Biochemist: The target is an archaeal 2,5-diamino-6-ribosylamino-4(3H)-pyrimidinone 5'-phosphate reductase.

Target sequence: MREIEKPYVILSAAMTIDGKIASKTGDPELSDELDWREVHKLRSNVDGIMVGKNTILNDNPKLHIKFYKHDGYKRIVVDSNLSVPIDSQVITFQPKIYSTIICTTENTPIAKIKDFELKGVKIIKSGKGKKVNIINLLPLLYNLGIKKLLLEGGGTLNWSFIKNNLVDEVRLTIAPWMVGGKTAISLVDGDGFGSMSQAPRFKLIDVVNRDSYLVLKYRKCKK

Starting minibinder: MEDTLKQMLETNEAEYEHEYMNFKKKNPNGSKKELKKALKKLYKKQKKEVRILYMDVGDEEALQRALKKAKKVYKKSTKEILAR

Predicted starting complex, target first:
Amino acid sequence: MREIEKPYVILSAAMTIDGKIASKTGDPELSDELDWREVHKLRSNVDGIMVGKNTILNDNPKLHIKFYKHDGYKRIVVDSNLSVPIDSQVITFQPKIYSTIICTTENTPIAKIKDFELKGVKIIKSGKGKKVNIINLLPLLYNLGIKKLLLEGGGTLNWSFIKNNLVDEVRLTIAPWMVGGKTAISLVDGDGFGSMSQAPRFKLIDVVNRDSYLVLKYRKCKK
Amino acid sequence: MEDTLKQMLETNEAEYEHEYMNFKKKNPNGSKKELKKALKKLYKKQKKEVRILYMDVGDEEALQRALKKAKKVYKKSTKEILAR
Repeated sequence: MREIEKPYVILSAAMTIDGKIASKTGDPELSDELDWREVHKLRSNVDGIMVGKNTILNDNPKLHIKFYKHDGYKRIVVDSNLSVPIDSQVITFQPKIYSTIICTTENTPIAKIKDFELKGVKIIKSGKGKKVNIINLLPLLYNLGIKKLLLEGGGTLNWSFIKNNLVDEVRLTIAPWMVGGKTAISLVDGDGFGSMSQAPRFKLIDVVNRDSYLVLKYRKCKK
Repeated sequence: MEDTLKQMLETNEAEYEHEYMNFKKKNPNGSKKELKKALKKLYKKQKKEVRILYMDVGDEEALQRALKKAKKVYKKSTKEILAR
């Protein structure tokens, strides 16, 4: 046990044929009721769900579990400036079932942190720079009992994980639209790699054809 | 199975109540017509989710009881809006 343990990370998304992700979490606008149920089944089988602050600001999701028996899980928000509204649904909806963790930087003012803690939110500080240090954050989450982590994006947060080769498994719904848009959120945004040799590789392990959409499952290649 | 379905129905009901309370808080000056329209949309979402819960359950009477309960809550919410 000399290696630093981290959660097993499953990146899950629905996207268009041209790689743009759905704007709403928890709604199956790019798929159907069966796929929506499968997403909630995945939520019921993990210890926590993680999104970035922009998902909270754009969609104000509850990030709860529907349709399947569960014991709750942790809702984790990556928010380097602790800028999400304190009355966000991820904080206010059923906090006794879904405890909320917000991950921020060491630069975040203590007074702001205390405001959230009074609402029952656990604050984790990771990183001295402008952004949360994801590499150092993951072992902290593991020590809180998060051994399996569902990463539901968005594209900037997904880049942080992909850049550091921290995604173990990918589950994608490929919906039958092309939406385009230079500024639309992609599955993975950010600076990107300069060459394919720098990018992590994944092995295709499952393909499900649902007639109008595909579901793909990939697993990270060993080295 | 019965305990699982009970938990999921309770989650559906809690979500409706949470959204209804948030909607009232953010729209204190909303017209009765607009509030009723929003409430009807919320009710349609709730009904859809109840039907999804029963998708693999072969008990039509249980489904109809759950839908009737949701309709009763919707009617109560509508009455509260109209009485303001």

All structures and outcomes here are computed predictions, not measurements.

What does H18→Q do in the binder's first helix?

Structural biologist: H18 has no contacts to judge, since the starting design cannot be docked reliably. With the substitution, predicted affinity rises, and this becomes the working design. Q18 rests against target K62, and its flexible amide may fit there more easily than a ring.

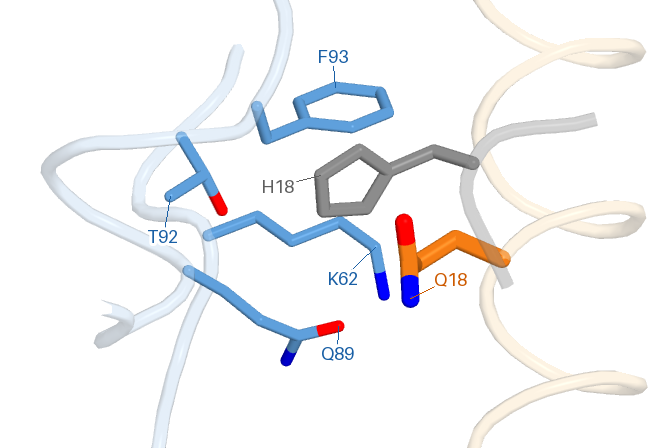
H18→Q near target K62, Q89, T92 and F93, with the old side chain gray, the new one orange and target residues blue. The close-ups each come from a single predicted structure, whose polar contacts are dashed; the text goes by what most predictions agree on, which may be fewer bonds.

Biochemist: What about K41→T, in the second helix?

Structural biologist: K41 has no consistent partner on the target. Computed binding is essentially unchanged, so the working design keeps lysine. Threonine finds no partner either, which probably explains the indifference.

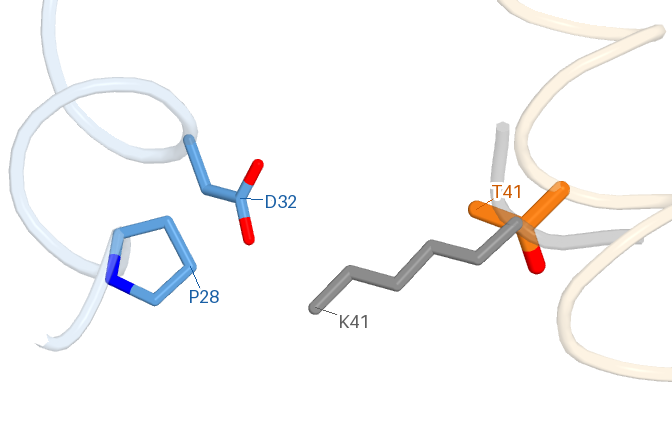
K41→T with target P28 and D32.

Biochemist: And E15→D/L53→K together?

Structural biologist: E15 lies against target K62, H64 and F93, hydrogen-bonding to H64 and forming a salt bridge with K66. L53 touches target F67. The pair is strongly disfavored by the calculation and dropped. No reliable binding mode remains. Shortening the acid or putting charge beside F67 could each be responsible.

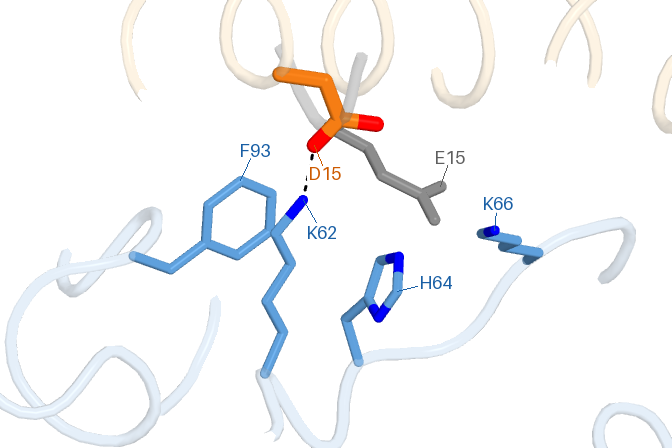
E15→D with target K62, H64, K66 and F93.

Biochemist: How does E15→L fare alone?

Structural biologist: It replaces that same glutamate, the partner of target H64 and K66. Predicted affinity falls sharply, so E15 stays. The docking becomes uncertain, plausibly because leucine can supply neither the hydrogen bond nor the salt bridge.

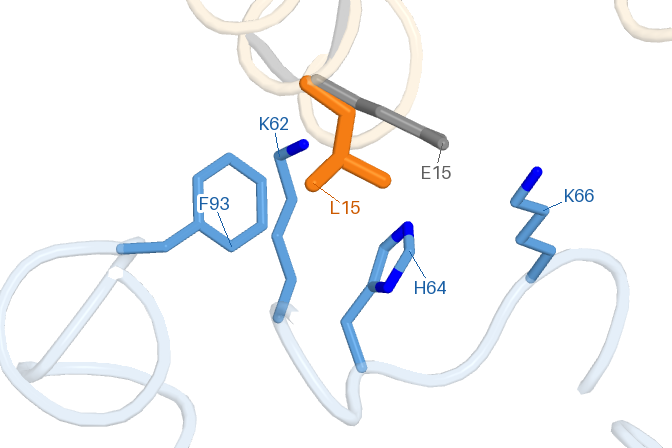
E15→L, overlaid on the earlier design's pose, with target K62, H64, K66 and F93.

Biochemist: What happens with I52→F?

Structural biologist: I52 sits against target R37 and F67. The variant is expected to be a much stronger binder and becomes the working design. F52 touches target E33 and makes a backbone hydrogen bond with R37, and the whole binder shifts. Its T4 reaches target F67 and Y68, and its Q7 bonds to the H70 backbone, while M8 leaves target Y68 and T11 leaves Q94. The gain may owe more to this repositioning than to the ring itself.

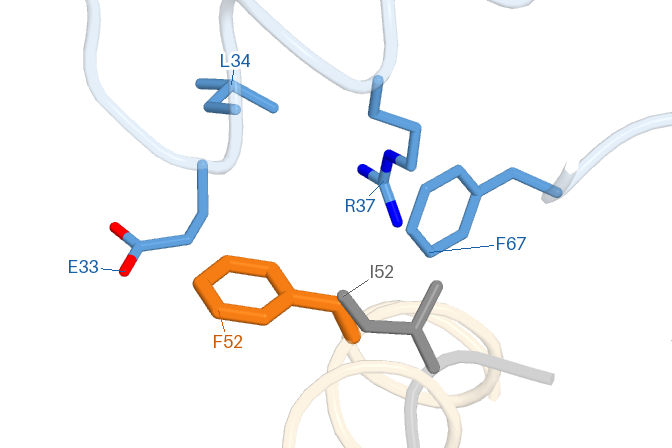
I52→F with target E33, L34, R37 and F67.

Biochemist: What comes of T11→W/F52→E?

Structural biologist: T11 nestles against target K66 and F93, while F52 meets E33 and R37. Computed binding goes down steeply, and neither substitution is kept. The binder has no dependable placement. Tryptophan might crowd its site, or glutamate might be repelled by target E33, but this design cannot separate the two.

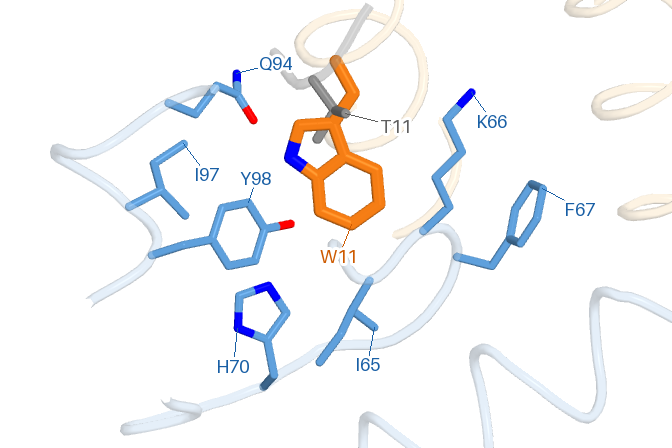
T11→W with target I65, K66, F67, H70, Q94, I97 and Y98.

Biochemist: And E15→D by itself?

Structural biologist: In the working design, E15 bonds to target H64 and K66 and touches F93. Predicted affinity falls, so glutamate remains. D15 keeps F93 but pairs with target K62 instead. Binder N12 also loses target K66 and Q18 loses K62, although M55 gains L34. Aspartate has the same charge but seems too short to span H64 and K66.

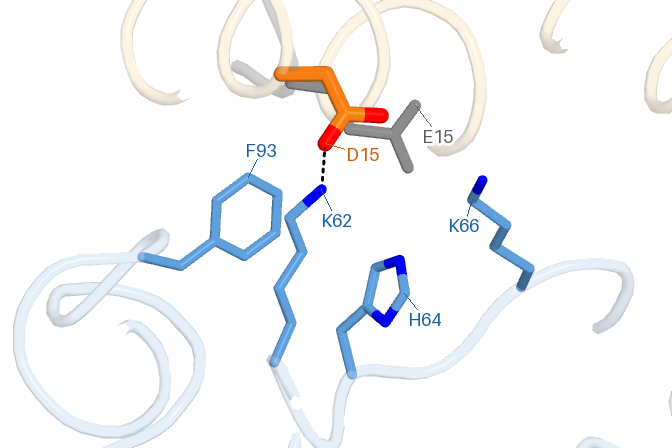
E15→D with target K62, H64, K66 and F93.

Biochemist: What does returning to histidine, Q18→H, do?

Structural biologist: Q18 now touches target K62, Q89 and F93 and hydrogen-bonds to T92. The reversal is disfavored by the calculation and set aside. H18 still touches Q89, T92 and F93, but leaves K62 and moves its hydrogen bond to Q89. Glutamine's reach and flexibility probably suit this partly polar patch better.

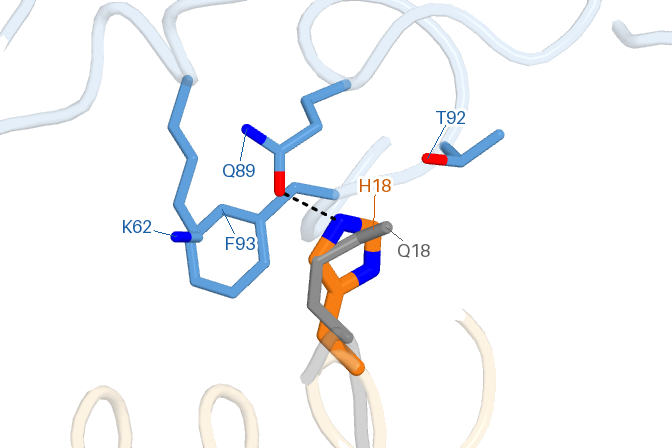
Q18→H with target K62, Q89, T92 and F93.

Biochemist: How about E15→Y?

Structural biologist: Again the glutamate starts out bound to target H64 and K66, beside F93. This design is expected to be a much weaker binder and is discarded. Tyrosine touches all three plus K62, and hydrogen-bonds to H64 and K66, but cannot form a salt bridge. Binder E49 and F52 gain target W36, while T4, Q7 and N12 lose Y68, H70 and K66 respectively. Lost charge and added bulk likely outweigh the extra packing.

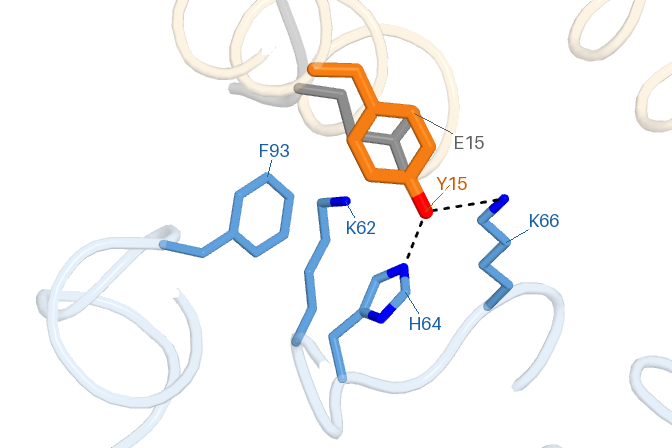
E15→Y with target K62, H64, K66 and F93.

Biochemist: What about Q18→E/N22→T?

Structural biologist: Q18 hydrogen-bonds to target T92 amid K62, Q89 and F93, and N22 hydrogen-bonds to Q89. Computed binding goes down, so both amides stay. E18 keeps its predecessor's contacts except K62, T22 only grazes Q89, and binder K48 gains a salt bridge with target E33. The missing Q89 bond could matter, but so could the new charge.

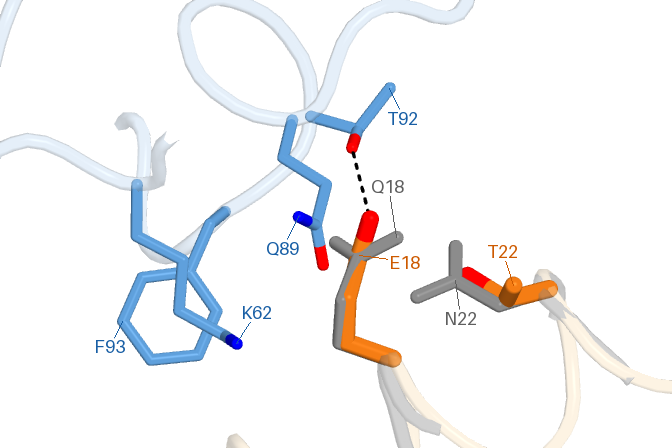
Q18→E/N22→T with target K62, Q89, T92 and F93.

Biochemist: And A14→Y?

Structural biologist: A14 lies against target F93 and Q94. Predicted affinity falls a long way, and alanine is retained. Tyrosine keeps both contacts and hydrogen-bonds to the target backbone at T92 and Q94. However, binder E15 loses its bond to target H64 while gaining K62, and Q18 loses K62. The large ring probably disturbs how its neighbors sit.

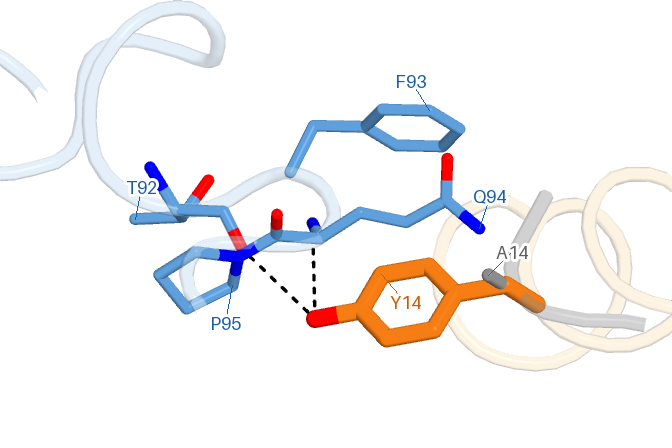
A14→Y with target T92, F93, Q94 and P95.

Biochemist: What does N12→W do?

Structural biologist: N12 hydrogen-bonds to target K66. The calculation disfavors the substitution, leaving the working design as it is. W12 finds no lasting partner, and binder T11 loses target F93. F52 gives up target E33 and its backbone bond with R37, leaning instead on R37 and W36, which binder E49 also reaches. Removing a polar partner of K66 seems to unsettle the interface.

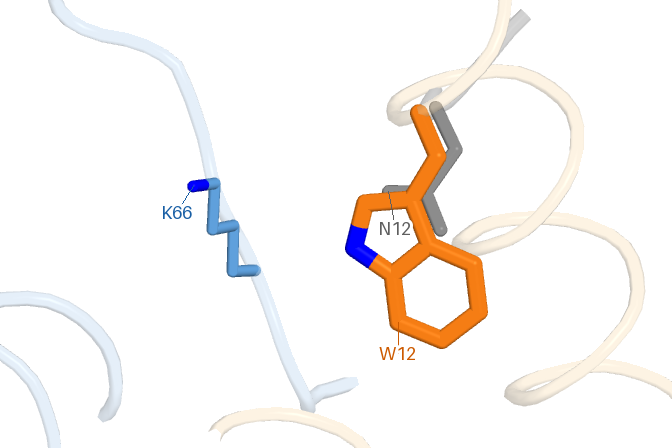
N12→W with target K66.

Biochemist: How does Q7→M/E49→R turn out?

Structural biologist: Q7 touches target H70 and bonds to its backbone. E49 lies against target K66 and F67, forming a salt bridge with the lysine. The variant is expected to be a far weaker binder and is not kept. Its position on the target is unresolved. Methionine lacks the amide and arginine could repel K66, though neither effect is isolated.

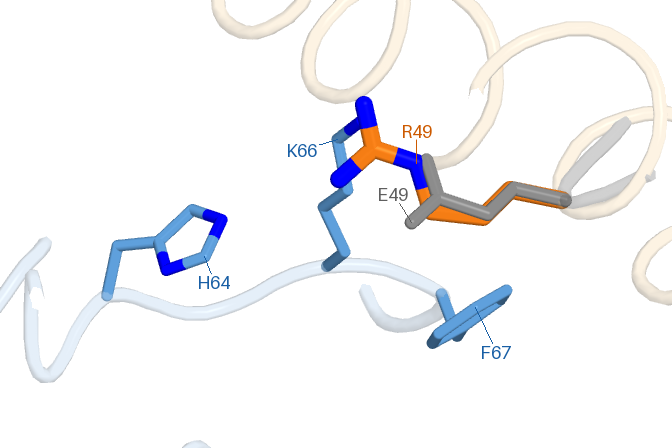
E49→R, overlaid on the earlier design's pose, with target H64, K66 and F67.

Biochemist: What about T4→V/F52→I?

Structural biologist: T4 touches target F67 and Y68, while F52 touches E33 and has its backbone bond with R37. Computed binding goes up, making this the working design. V4 adds target K69, and I52 keeps the existing contacts while also packing against R37 and F67. Branched hydrophobic side chains may fit well around F67, but neither substitution can take sole credit. Position 52 evidently need not be aromatic.

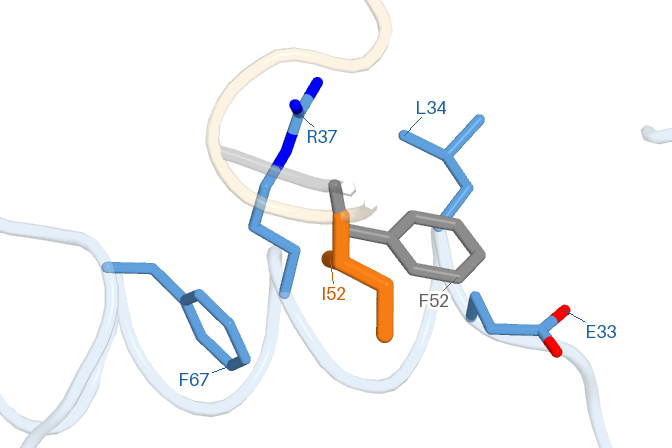
F52→I with target E33, L34, R37 and F67.

Biochemist: And K48→R?

Structural biologist: K48 only brushes target E33. Predicted affinity falls heavily, so lysine stays. R48 just skims target W36, while binder M8, T11 and N12 all lose target K66. Those losses may account for the drop, but the contacts do not explain how so conservative a substitution causes them.

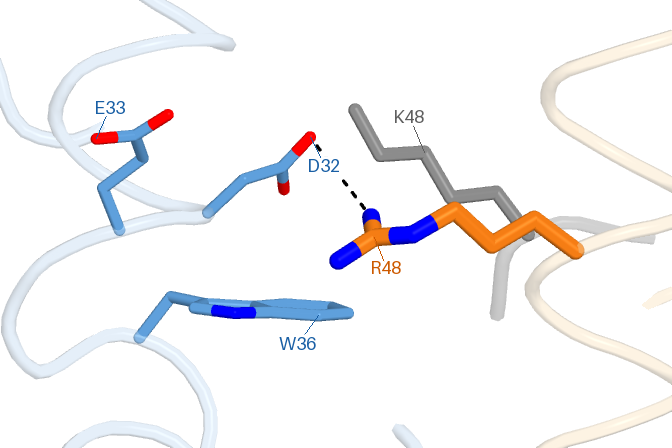
K48→R with target D32, E33 and W36.

Biochemist: Which design is best overall?

Structural biologist: The one carrying T4→V/H18→Q, with position 52 back at its original isoleucine. It has a confidently modelled interface and is expected to be a much stronger binder than the start.

Its sequence: MEDVLKQMLETNEAEYEQEYMNFKKKNPNGSKKELKKALKKLYKKQKKEVRILYMDVGDEEALQRALKKAKKVYKKSTKEILAR

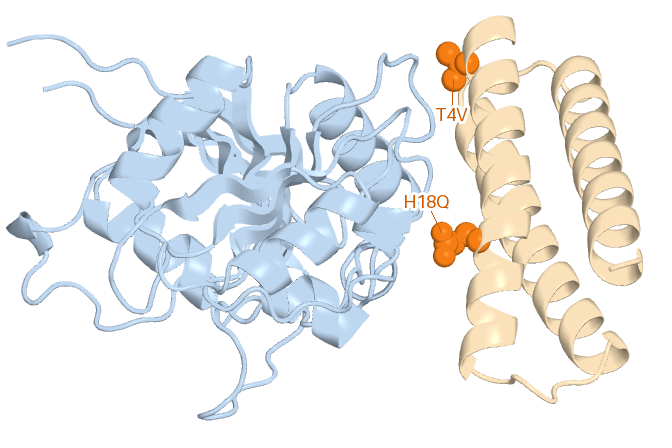
The final complex, with the target pale blue, the binder pale orange and side chains that differ from the start as orange spheres.

Biochemist: So what does this target want from a binder?

Structural biologist: The predictions favor polar partners around target K66: glutamate at binder position 15, which also reaches H64, asparagine at 12 and glutamate at 49. They favor hydrophobic side chains around target F67, supplied by V4, M8, I52 and L53, and compact residues against target F93, namely T11 and A14.

Binder amides provide further hydrogen bonds, Q7 to target H70, Q18 to T92 and N22 to Q89. At the edges, binder D3, K25 and D56 pair with target K69, D87 and R37, although those bridges are untested. The evidence is firmest for positions 12, 14, 15 and 18, each changed alone.

The calculations argue against shortening or neutralizing E15, placing large rings at 12 or 14, histidine at 18 and arginine at 48. New contacts tend not to help predicted binding when they come at the expense of the network around target H64 and K66.